# Side-chain substitutions in a minibinder against a pyridoxamine 5'-phosphate oxidase N-terminal domain-containing protein

The binder covers a largely hydrophobic helical face of the target, together with the strands and loops beside it. The target is a pyridoxamine 5'-phosphate oxidase N-terminal domain-containing protein from the Terrabacteria group, and the sequence shown may be one domain of it. All structures and binding effects described here are computed, not measured.

Target sequence: MSQMDGGTTSDTFSALAAEPYLSLTTYRRNGTPVPTPVWAAPSGGHLLVWTGAESGKVKRLRHTPVATVAPCDRGGSLLGEPVAAHARIMRRDENPALNTAMKAKYGWQFRISALGAAIGRVIGIARPGQIGLEITLEA

Starting binder, 70 residues: GPSDHFYTPEEFFRLLRRALRERAEALRRGDPEKARRILETIVDGEVAFPDPDGEFARRIRRELAEADAE

Co-folded model of the target and the binder:
């Protein structure tokens, strides 16, 4: 059943929070949409995303917080309608809340991925560190 | 490969074994500081690995022991 037809913001939030993958669309300065699949975990009425600090999505969000999220499969193919949102780049002192939310939803998958990122950095094949995005739905 | 994506267990252990080979090479090249940083990262990490009785923690320890036997 489509959550968008009769859903409130709370129903829409719950549906998105339950998805294993979301397509996060961010925008280039010229307005070109760039969708990327992400893992997102609920926390305090927001969706938190764990991503590379110098990733394209973070660079794009520095000039505009405008975003959309949509359910998608592992490869990023859309499974539902985009929902308007905005994204805030989280501070480093918010990492404990980010990690708590990611562990709660993704468990060992998050733990091995966080360790893998740290290993990649120390052997020189992944840069830089990770950062959180706080997604707030606008509906 | 190492990216923003979540690793599968297979991808993670491939990366772990690569890191252990890089550590061994660092020791051969006389770079014990890099070798120490690699080991410390695996053991301590930026994200603590809190469950010592879990399947992944046991497998990580086995990989470390096998690397030390070389």
């Amino acid at each position: 059943m489509s959550q968008m037809d009769g859903g409130t913001t709370s129903d829409t939030f719950s549906a998105l929070a339950a998805e294993p993958y979301l397509s996060l669309t961010t925008y280039r300065r010229n307005g070109t949409p760039v969708p990327t699949p992400v893992w997102a975990a609920p926390s305090g009425g927001h969706l938190l995303v764990w991503t590379g600090a110098e990733s394209g999505k973070v660079k794009r969000l520095r000039h505009t917080p405008v975003a959309t999220v949509a359910p998608c499969d592992r490869g990023g193919s859309l499974l539902g309608e985009p929902v308007a949102a905005h994204a805030r780049i989280m501070r480093r002192d918010e990492n404990p809340a980010l990690n708590t939310a990611m562990k709660a939803k993704y468990g060992w998958q998050f733990r091995i991925s966080a360790l893998g990122a740290a290993i990649g950095r120390v052997i020189g094949i992944a840069r830089p560190g990770q950062i959180g995005l706080e997604i707030t739905l606008e509906a | 490969g190492p990216s923003d994506h979540f690793y599968t267990p297979e991808e993670f252990f491939r990366l772990l074994r690569r890191a252990l080979r890089e550590r061994a090479e660092a020791l051969r090249r006389g770079d014990p500081e890099k070798a120490r940083r690699i080991l410390e990262t695996i053991v301590d990490g930026e994200v603590a690995f809190p469950d010592p009785d879990g399947e992944f923690a046991r497998r990580i320890r086995r990989e470390l022991a096998e690397a030390d036997a070389e």

In the starting model, the binder's three helices and a connecting loop lie against the target's helical stretch from Trp108 to Ile123, while its N-terminal loop reaches toward the strands. Each variant is made from, and compared with, the best design so far, called the incumbent. Residues belong to the binder unless identified as the target's.

## Pro2Phe

Pro2Phe is predicted to be harmless, and the starting design remains the incumbent. Neither residue makes a lasting contact from this position in the N-terminal loop, so the aromatic ring adds no evident interface. Elsewhere, Phe49 loses contact with target Arg111.

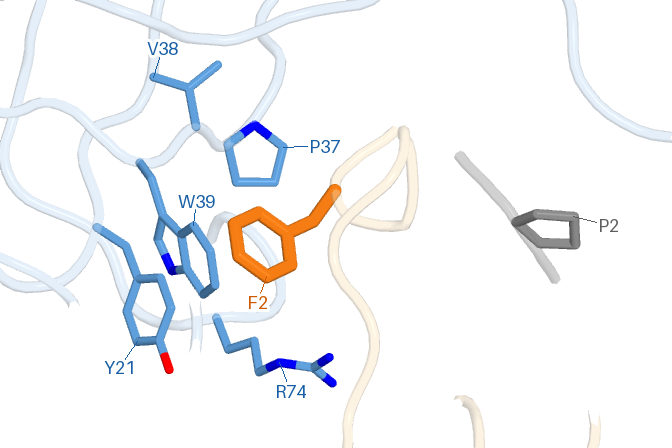
Pro2Phe near target Tyr21, Pro37, Val38, Trp39 and Arg74, with the old binder laid onto the new pose and the old side chain in gray, the new in orange and target residues in blue. Dashes in these pictures mark polar contacts in a single prediction; the text follows the consensus of the predictions, so the two can differ.

## Asp4Tyr + Ile38Leu

This pair ranks lower and is dropped. Asp4 hydrogen-bonds to target Thr51 and forms a salt bridge with target Lys57, and the uncharged tyrosine keeps neither interaction. In helix 2, Leu38 retains the isoleucine's contacts with target Val122 and Ile123. Phe6 gains target Tyr21, while Pro9 loses target Ile112 and Thr41 loses target Val122. The lost polar interactions are a plausible cause, but neither substitution is isolated.

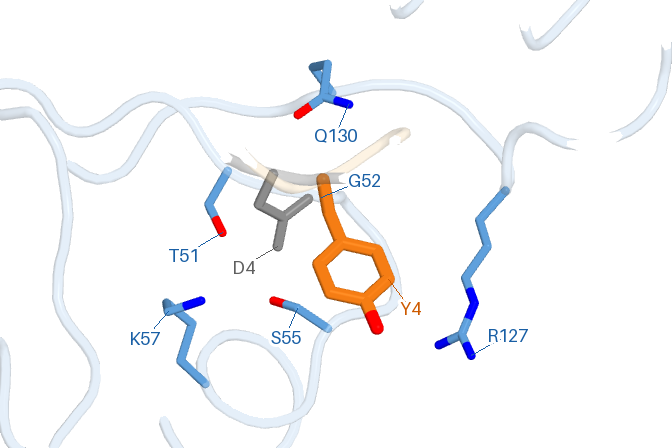
Asp4Tyr with target Thr51, Gly52, Ser55, Lys57, Arg127 and Gln130.

## Ile38Ala

Ile38Ala ranks far lower and is rejected. The isoleucine rests against target Val122 and Ile123, whereas the alanine variant cannot be placed reliably on the target. A methyl group is probably too small to cover this hydrophobic end of the target helix.

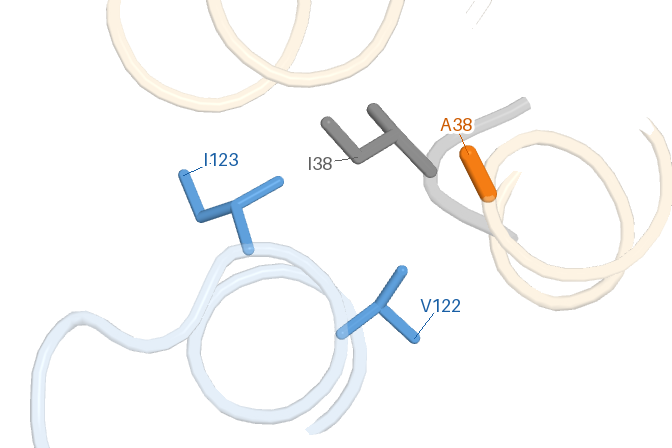
Ile38Ala beside target Val122 and Ile123.

## Ala19Glu

Ala19Glu is predicted to destabilize the complex severely and is discarded. Ala19, in helix 1, sits against target Ile123. The glutamate variant has no trustworthy pose, so any explanation is tentative, but a longer, charged side chain seems ill suited to a close, nonpolar contact.

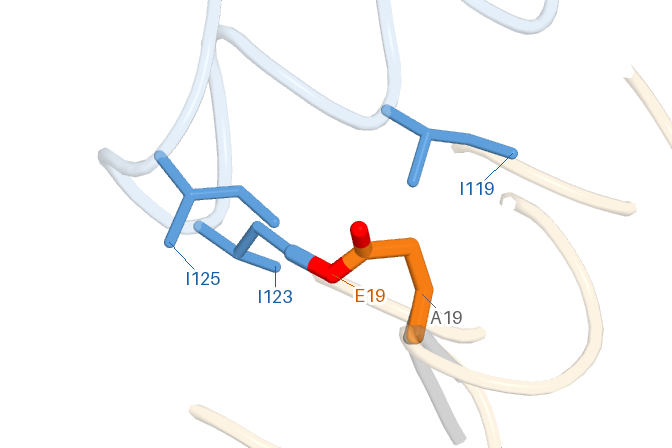
Ala19Glu with target Ile119, Ile123 and Ile125.

## Phe6His + Ala19Phe

Together, these substitutions are predicted to be very harmful, and neither is kept. In the incumbent, Phe6 nestles among target Trp39, Trp50, Tyr106 and Gln109, and Ala19 meets target Ile123. The variant's placement is too uncertain to assign contacts. Histidine may fit the aromatic cluster poorly, phenylalanine may crowd position 19, or both.

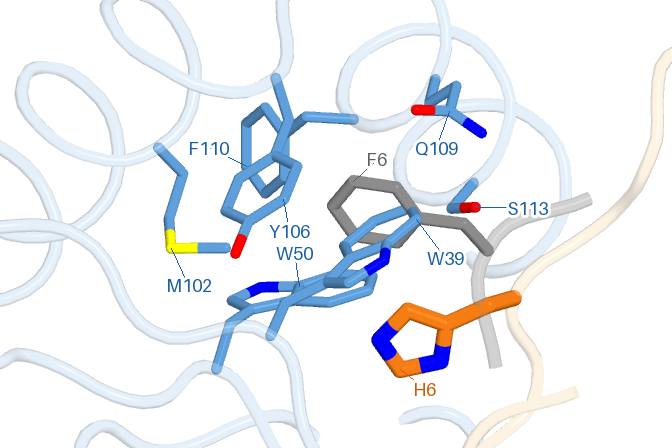
Phe6His among target Trp39, Trp50, Met102, Tyr106, Gln109, Phe110 and Ser113.

## Glu46Asp

Glu46Asp ranks level with the incumbent, which stays. The substitution shortens a helix 2 side chain while preserving its charge, and neither acid engages the target consistently.

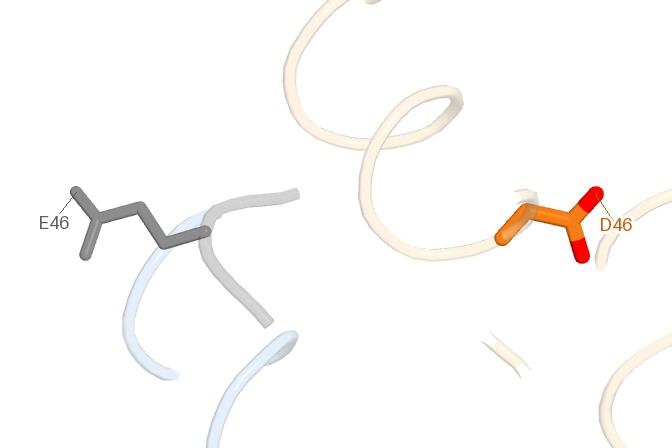
Glu46Asp, with the old binder laid onto the new pose and no target residue near enough to draw.

## Phe12Leu

Phe12Leu is predicted to bind about as tightly as the incumbent and is not adopted. From helix 1, Phe12 spans target Ile112, Leu115, Gly116 and Ile119. Leucine keeps only target Ile112 and Leu115, and Ala19 loses target Ile123. The smaller footprint carries no clear penalty, suggesting that an aliphatic side chain can serve in place of the ring.

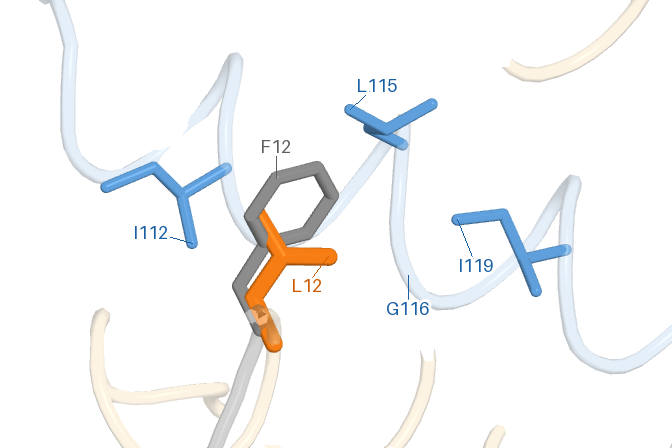
Phe12Leu against target Ile112, Leu115, Gly116 and Ile119.

## Pro9Tyr

The ranking is essentially unchanged by Pro9Tyr, so proline is retained. Near the start of helix 1, Pro9 lies against target Ile112, which tyrosine only grazes. That contact appears dispensable, and the larger ring finds no new partner.

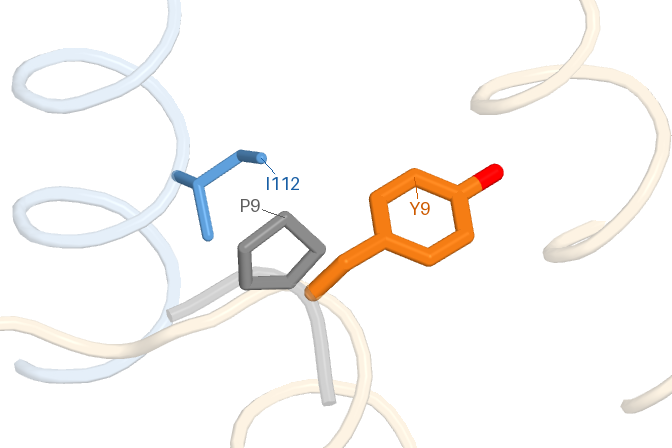
Pro9Tyr next to target Ile112.

## Leu15Ala + Phe49Trp

This variant is predicted to bind more weakly and is set aside. Leu15, in helix 1, covers target Gly116 and Ile119, but alanine just reaches the latter. Phe49, in the loop after helix 2, contacts target Trp108, Arg111, Ile112 and Leu115, whereas tryptophan merely brushes target Trp108 and Arg111. Tyr7 gains a hydrogen bond to the backbone of target Gly116. Both substituted sites lose packing, so either could account for the decline.

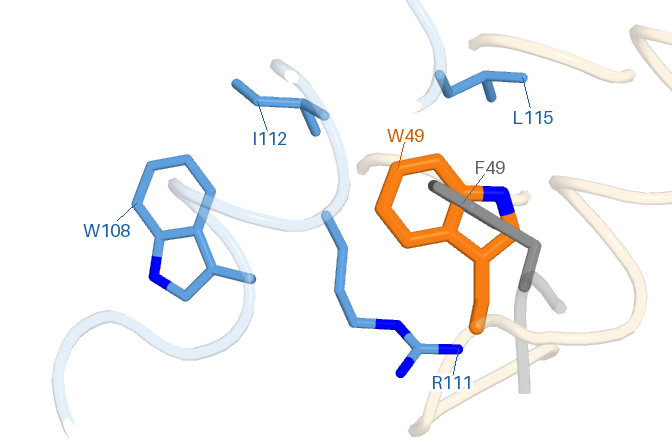
Phe49Trp with target Trp108, Arg111, Ile112 and Leu115, the old binder laid onto the new pose.

## His5Asp + Phe6Glu

His5Asp + Phe6Glu is predicted to bind more tightly and becomes the incumbent. His5 makes only glancing contact with target Trp39 and Ser113. Asp5 instead lies against target Trp50 and Thr51, and hydrogen-bonds to target Thr51 and the backbone of target Gly52. Glu6 gives up most of the phenylalanine's aromatic cluster but stays against target Trp39 and forms a salt bridge with target Arg74. Asp4 loses its salt bridge with target Lys57.

The acids appear to anchor the loop through hydrogen-bond donors and a positive charge at the edge of the site. Their individual contributions cannot be separated.

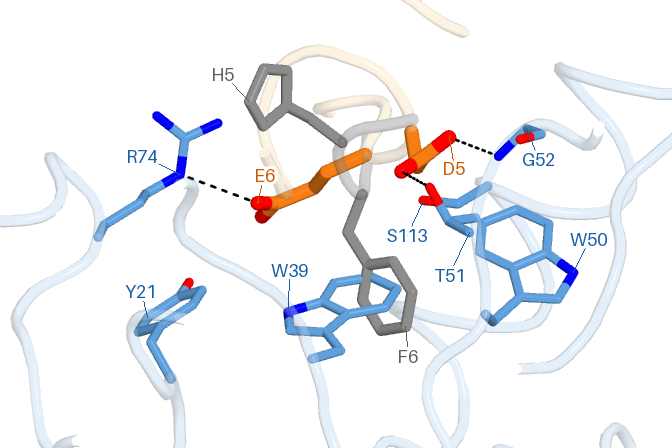
His5Asp and Phe6Glu with target Tyr21, Trp39, Trp50, Thr51, Gly52, Arg74 and Ser113.

## Thr41Phe

Thr41Phe is predicted to destabilize the complex greatly, so threonine stays. From helix 2, Thr41 fits against target Ala118, Ile119 and Val122. Phenylalanine keeps target Ala118 and Val122 but loses target Ile119, and neighboring Ile38 loses target Val122. The ring is probably too bulky for this close helix-to-helix contact, despite being more hydrophobic.

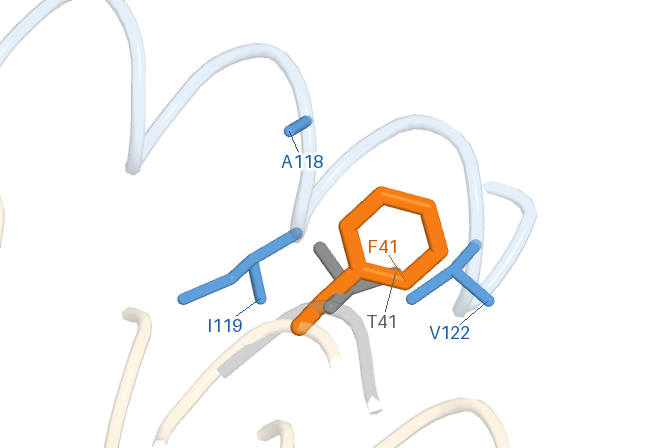
Thr41Phe against target Ala118, Ile119 and Val122.

## Leu15Lys + Glu46Phe

The combination ranks lower and is not carried forward. Lys15 keeps the leucine's contact with target Ile119 but exchanges target Gly116 for target Ile125. Position 46 only skims target Leu115 with either residue, and Asp5 gains a hydrogen bond to target Gln130. Placing a charge among the target's isoleucines may be costly, although a contribution from Phe46 cannot be excluded.

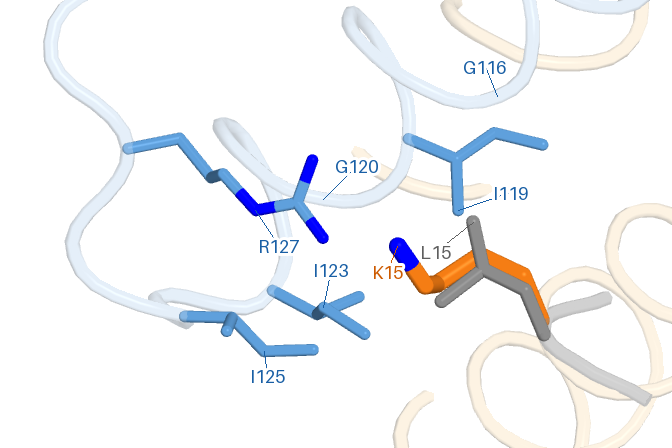
Leu15Lys with target Gly116, Ile119, Gly120, Ile123, Ile125 and Arg127.

## Asp4Glu

Asp4Glu is predicted to be harmless but does not displace the incumbent. In the loop that now carries Asp5 and Glu6, Asp4 has no persistent partner on the target. The longer glutamate makes marginal contact with target Lys57, apparently too little to matter.

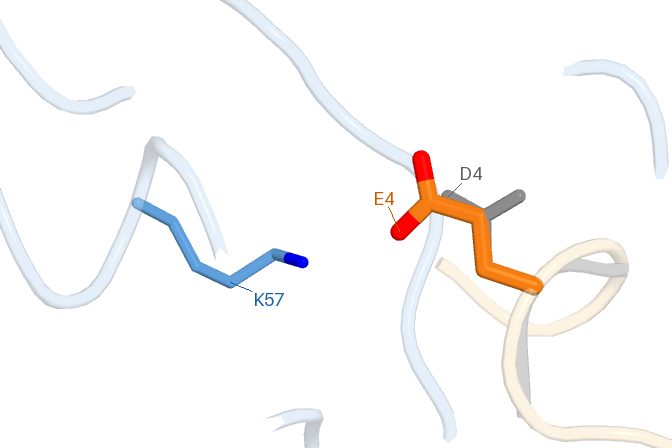
Asp4Glu near target Lys57.

## Gly54His

With Gly54His, the design ranks about the same, and glycine is kept. Gly54, in the loop before helix 3, does not engage the target. Histidine rests against target Trp108, and Phe49 also gains contact with that residue. The added contacts do not explain the unchanged outcome.

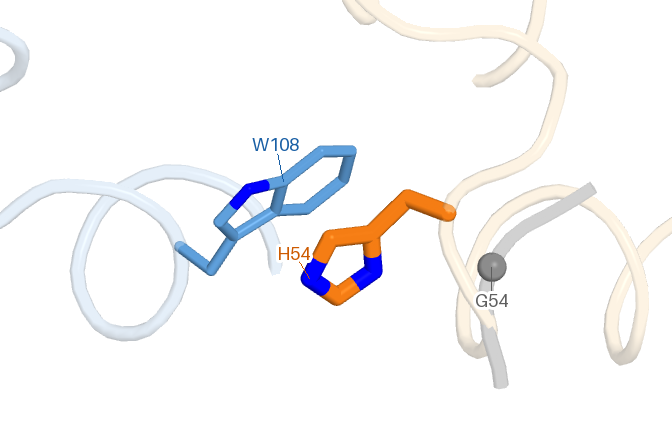
Gly54His beside target Trp108.

## Phe49Tyr

Phe49Tyr is predicted to leave binding much as it is and is not taken up. In this incumbent, Phe49 lies against target Arg111 and Ile112, while tyrosine holds no consistent contact. This packing therefore seems to contribute little.

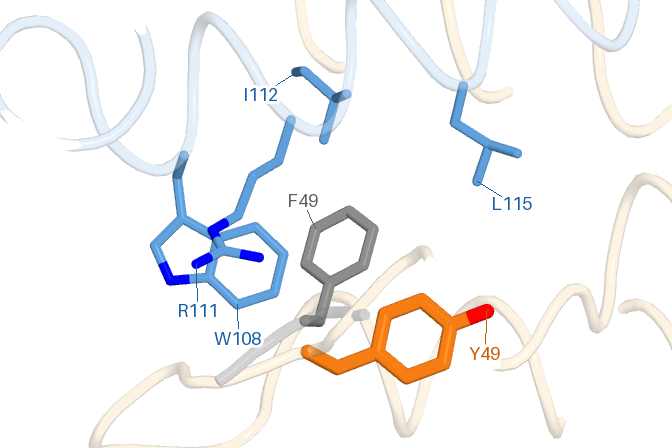
Phe49Tyr with target Trp108, Arg111, Ile112 and Leu115.

## Phe12His

For Phe12His, the prediction is much weaker binding, and the variant is rejected. Phe12 here covers target Leu115, Gly116 and Ile119, but no dependable pose emerges with histidine. Since leucine is tolerated in the starting design, the likely problem is the imidazole's polarity against this nonpolar surface.

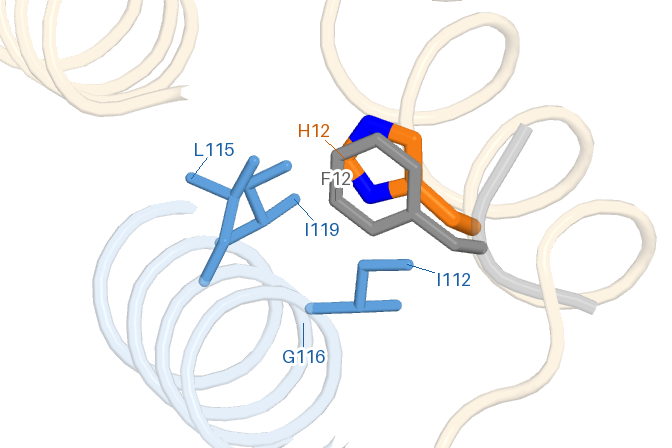
Phe12His facing target Ile112, Leu115, Gly116 and Ile119.

## Phe49Met

Phe49Met ranks alongside the incumbent without replacing it. Methionine trades the ring's packing against target Arg111 and Ile112 for light contact with target Arg111 and Leu115, and Asp5 gains a hydrogen bond to target Gln130. Together with the tyrosine variant, this suggests a permissive position.

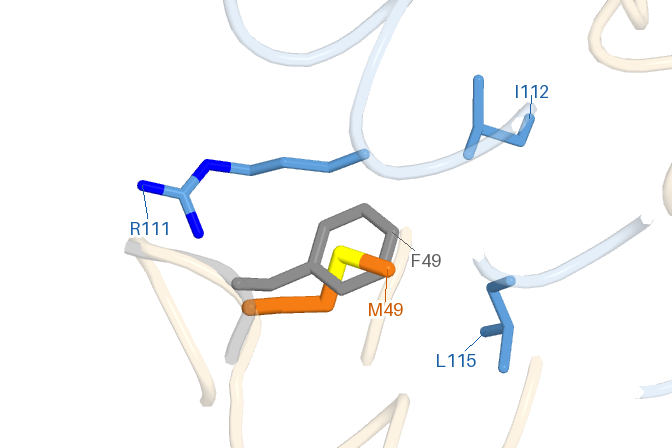
Phe49Met near target Arg111, Ile112 and Leu115.

## Leu16Lys

Leu16Lys is predicted to be harmful, and leucine remains. Leu16, in helix 1, has only a faint contact with target Ile119, which lysine loses. That change hardly explains the outcome. The leucine may instead support the binder's own hydrophobic packing, where a charge would be unfavorable.

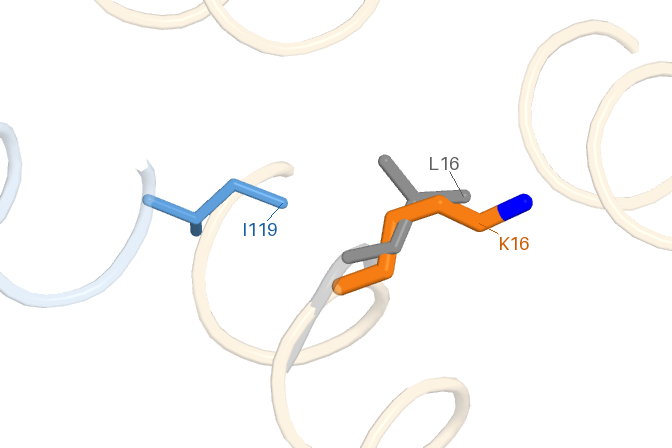
Leu16Lys near target Ile119.

## Ser3Pro

Ser3Pro is predicted to stabilize the complex and becomes the incumbent. Ser3 has no lasting contact, whereas Pro3 settles against target Tyr21, Pro37 and Val38, a patch occupied by Pro2 in the preceding incumbent. Pro2 moves to target Arg74, and Gly1 forms a backbone-to-backbone hydrogen bond with target Gly75. The nonpolar ring suits this patch, and its restricted backbone may hold the N-terminus in a position that extends the interface.

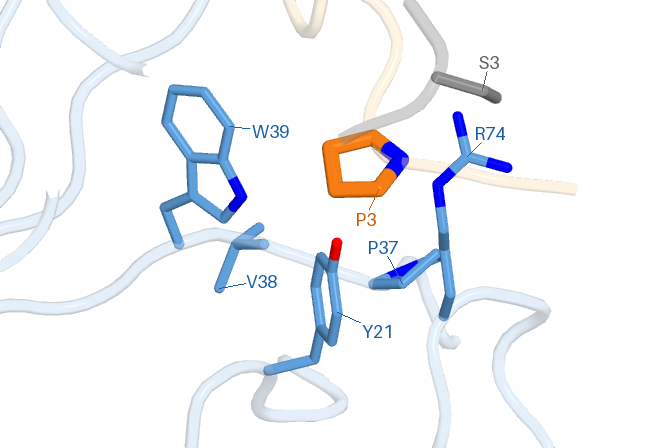
Ser3Pro with target Tyr21, Pro37, Val38, Trp39 and Arg74.

## Final design: Ser3Pro + His5Asp + Phe6Glu

The best design overall carries these three substitutions, all in the N-terminal loop. It ranks higher than the starting design, and its interface is predicted with confidence.

Final sequence: GPPDDEYTPEEFFRLLRRALRERAEALRRGDPEKARRILETIVDGEVAFPDPDGEFARRIRRELAEADAE

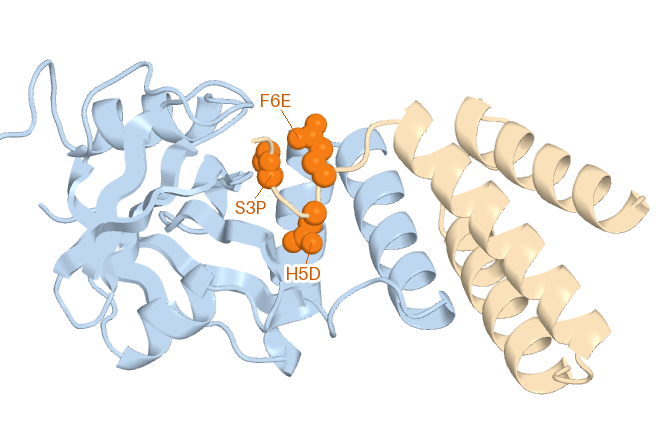
The final complex, with the target in pale blue, the binder in pale orange and side chains that differ from the start as orange spheres.

## What the predictions favor against this target

The predictions favor closely fitted, uncharged side chains along the target helix from Ile112 to Ile123. Position 12 accepts phenylalanine or leucine, but not histidine. Position 38 favors isoleucine over alanine, while compact Ala19 and Thr41 are preferred to glutamate and phenylalanine, respectively. Leucine is favored at position 16 and probably at 15, although the latter is changed only in pairs. Shrinking position 38, enlarging position 41 and introducing charge at 16 or 19 are best avoided.

Beside the helix, the predictions favor a loop with mixed chemistry. Proline at position 3 suits target Tyr21, Pro37 and Val38. Acids at positions 5 and 6 are favored as a pair, one accepting a hydrogen bond from the backbone of target Gly52 and the other pairing with target Arg74.

Single substitutions at positions 2, 4, 9, 46, 49 and 54 make little predicted difference, even when they add contacts. The modelled gains come from fitting the N-terminal loop to the target while leaving the hydrophobic helical contacts intact.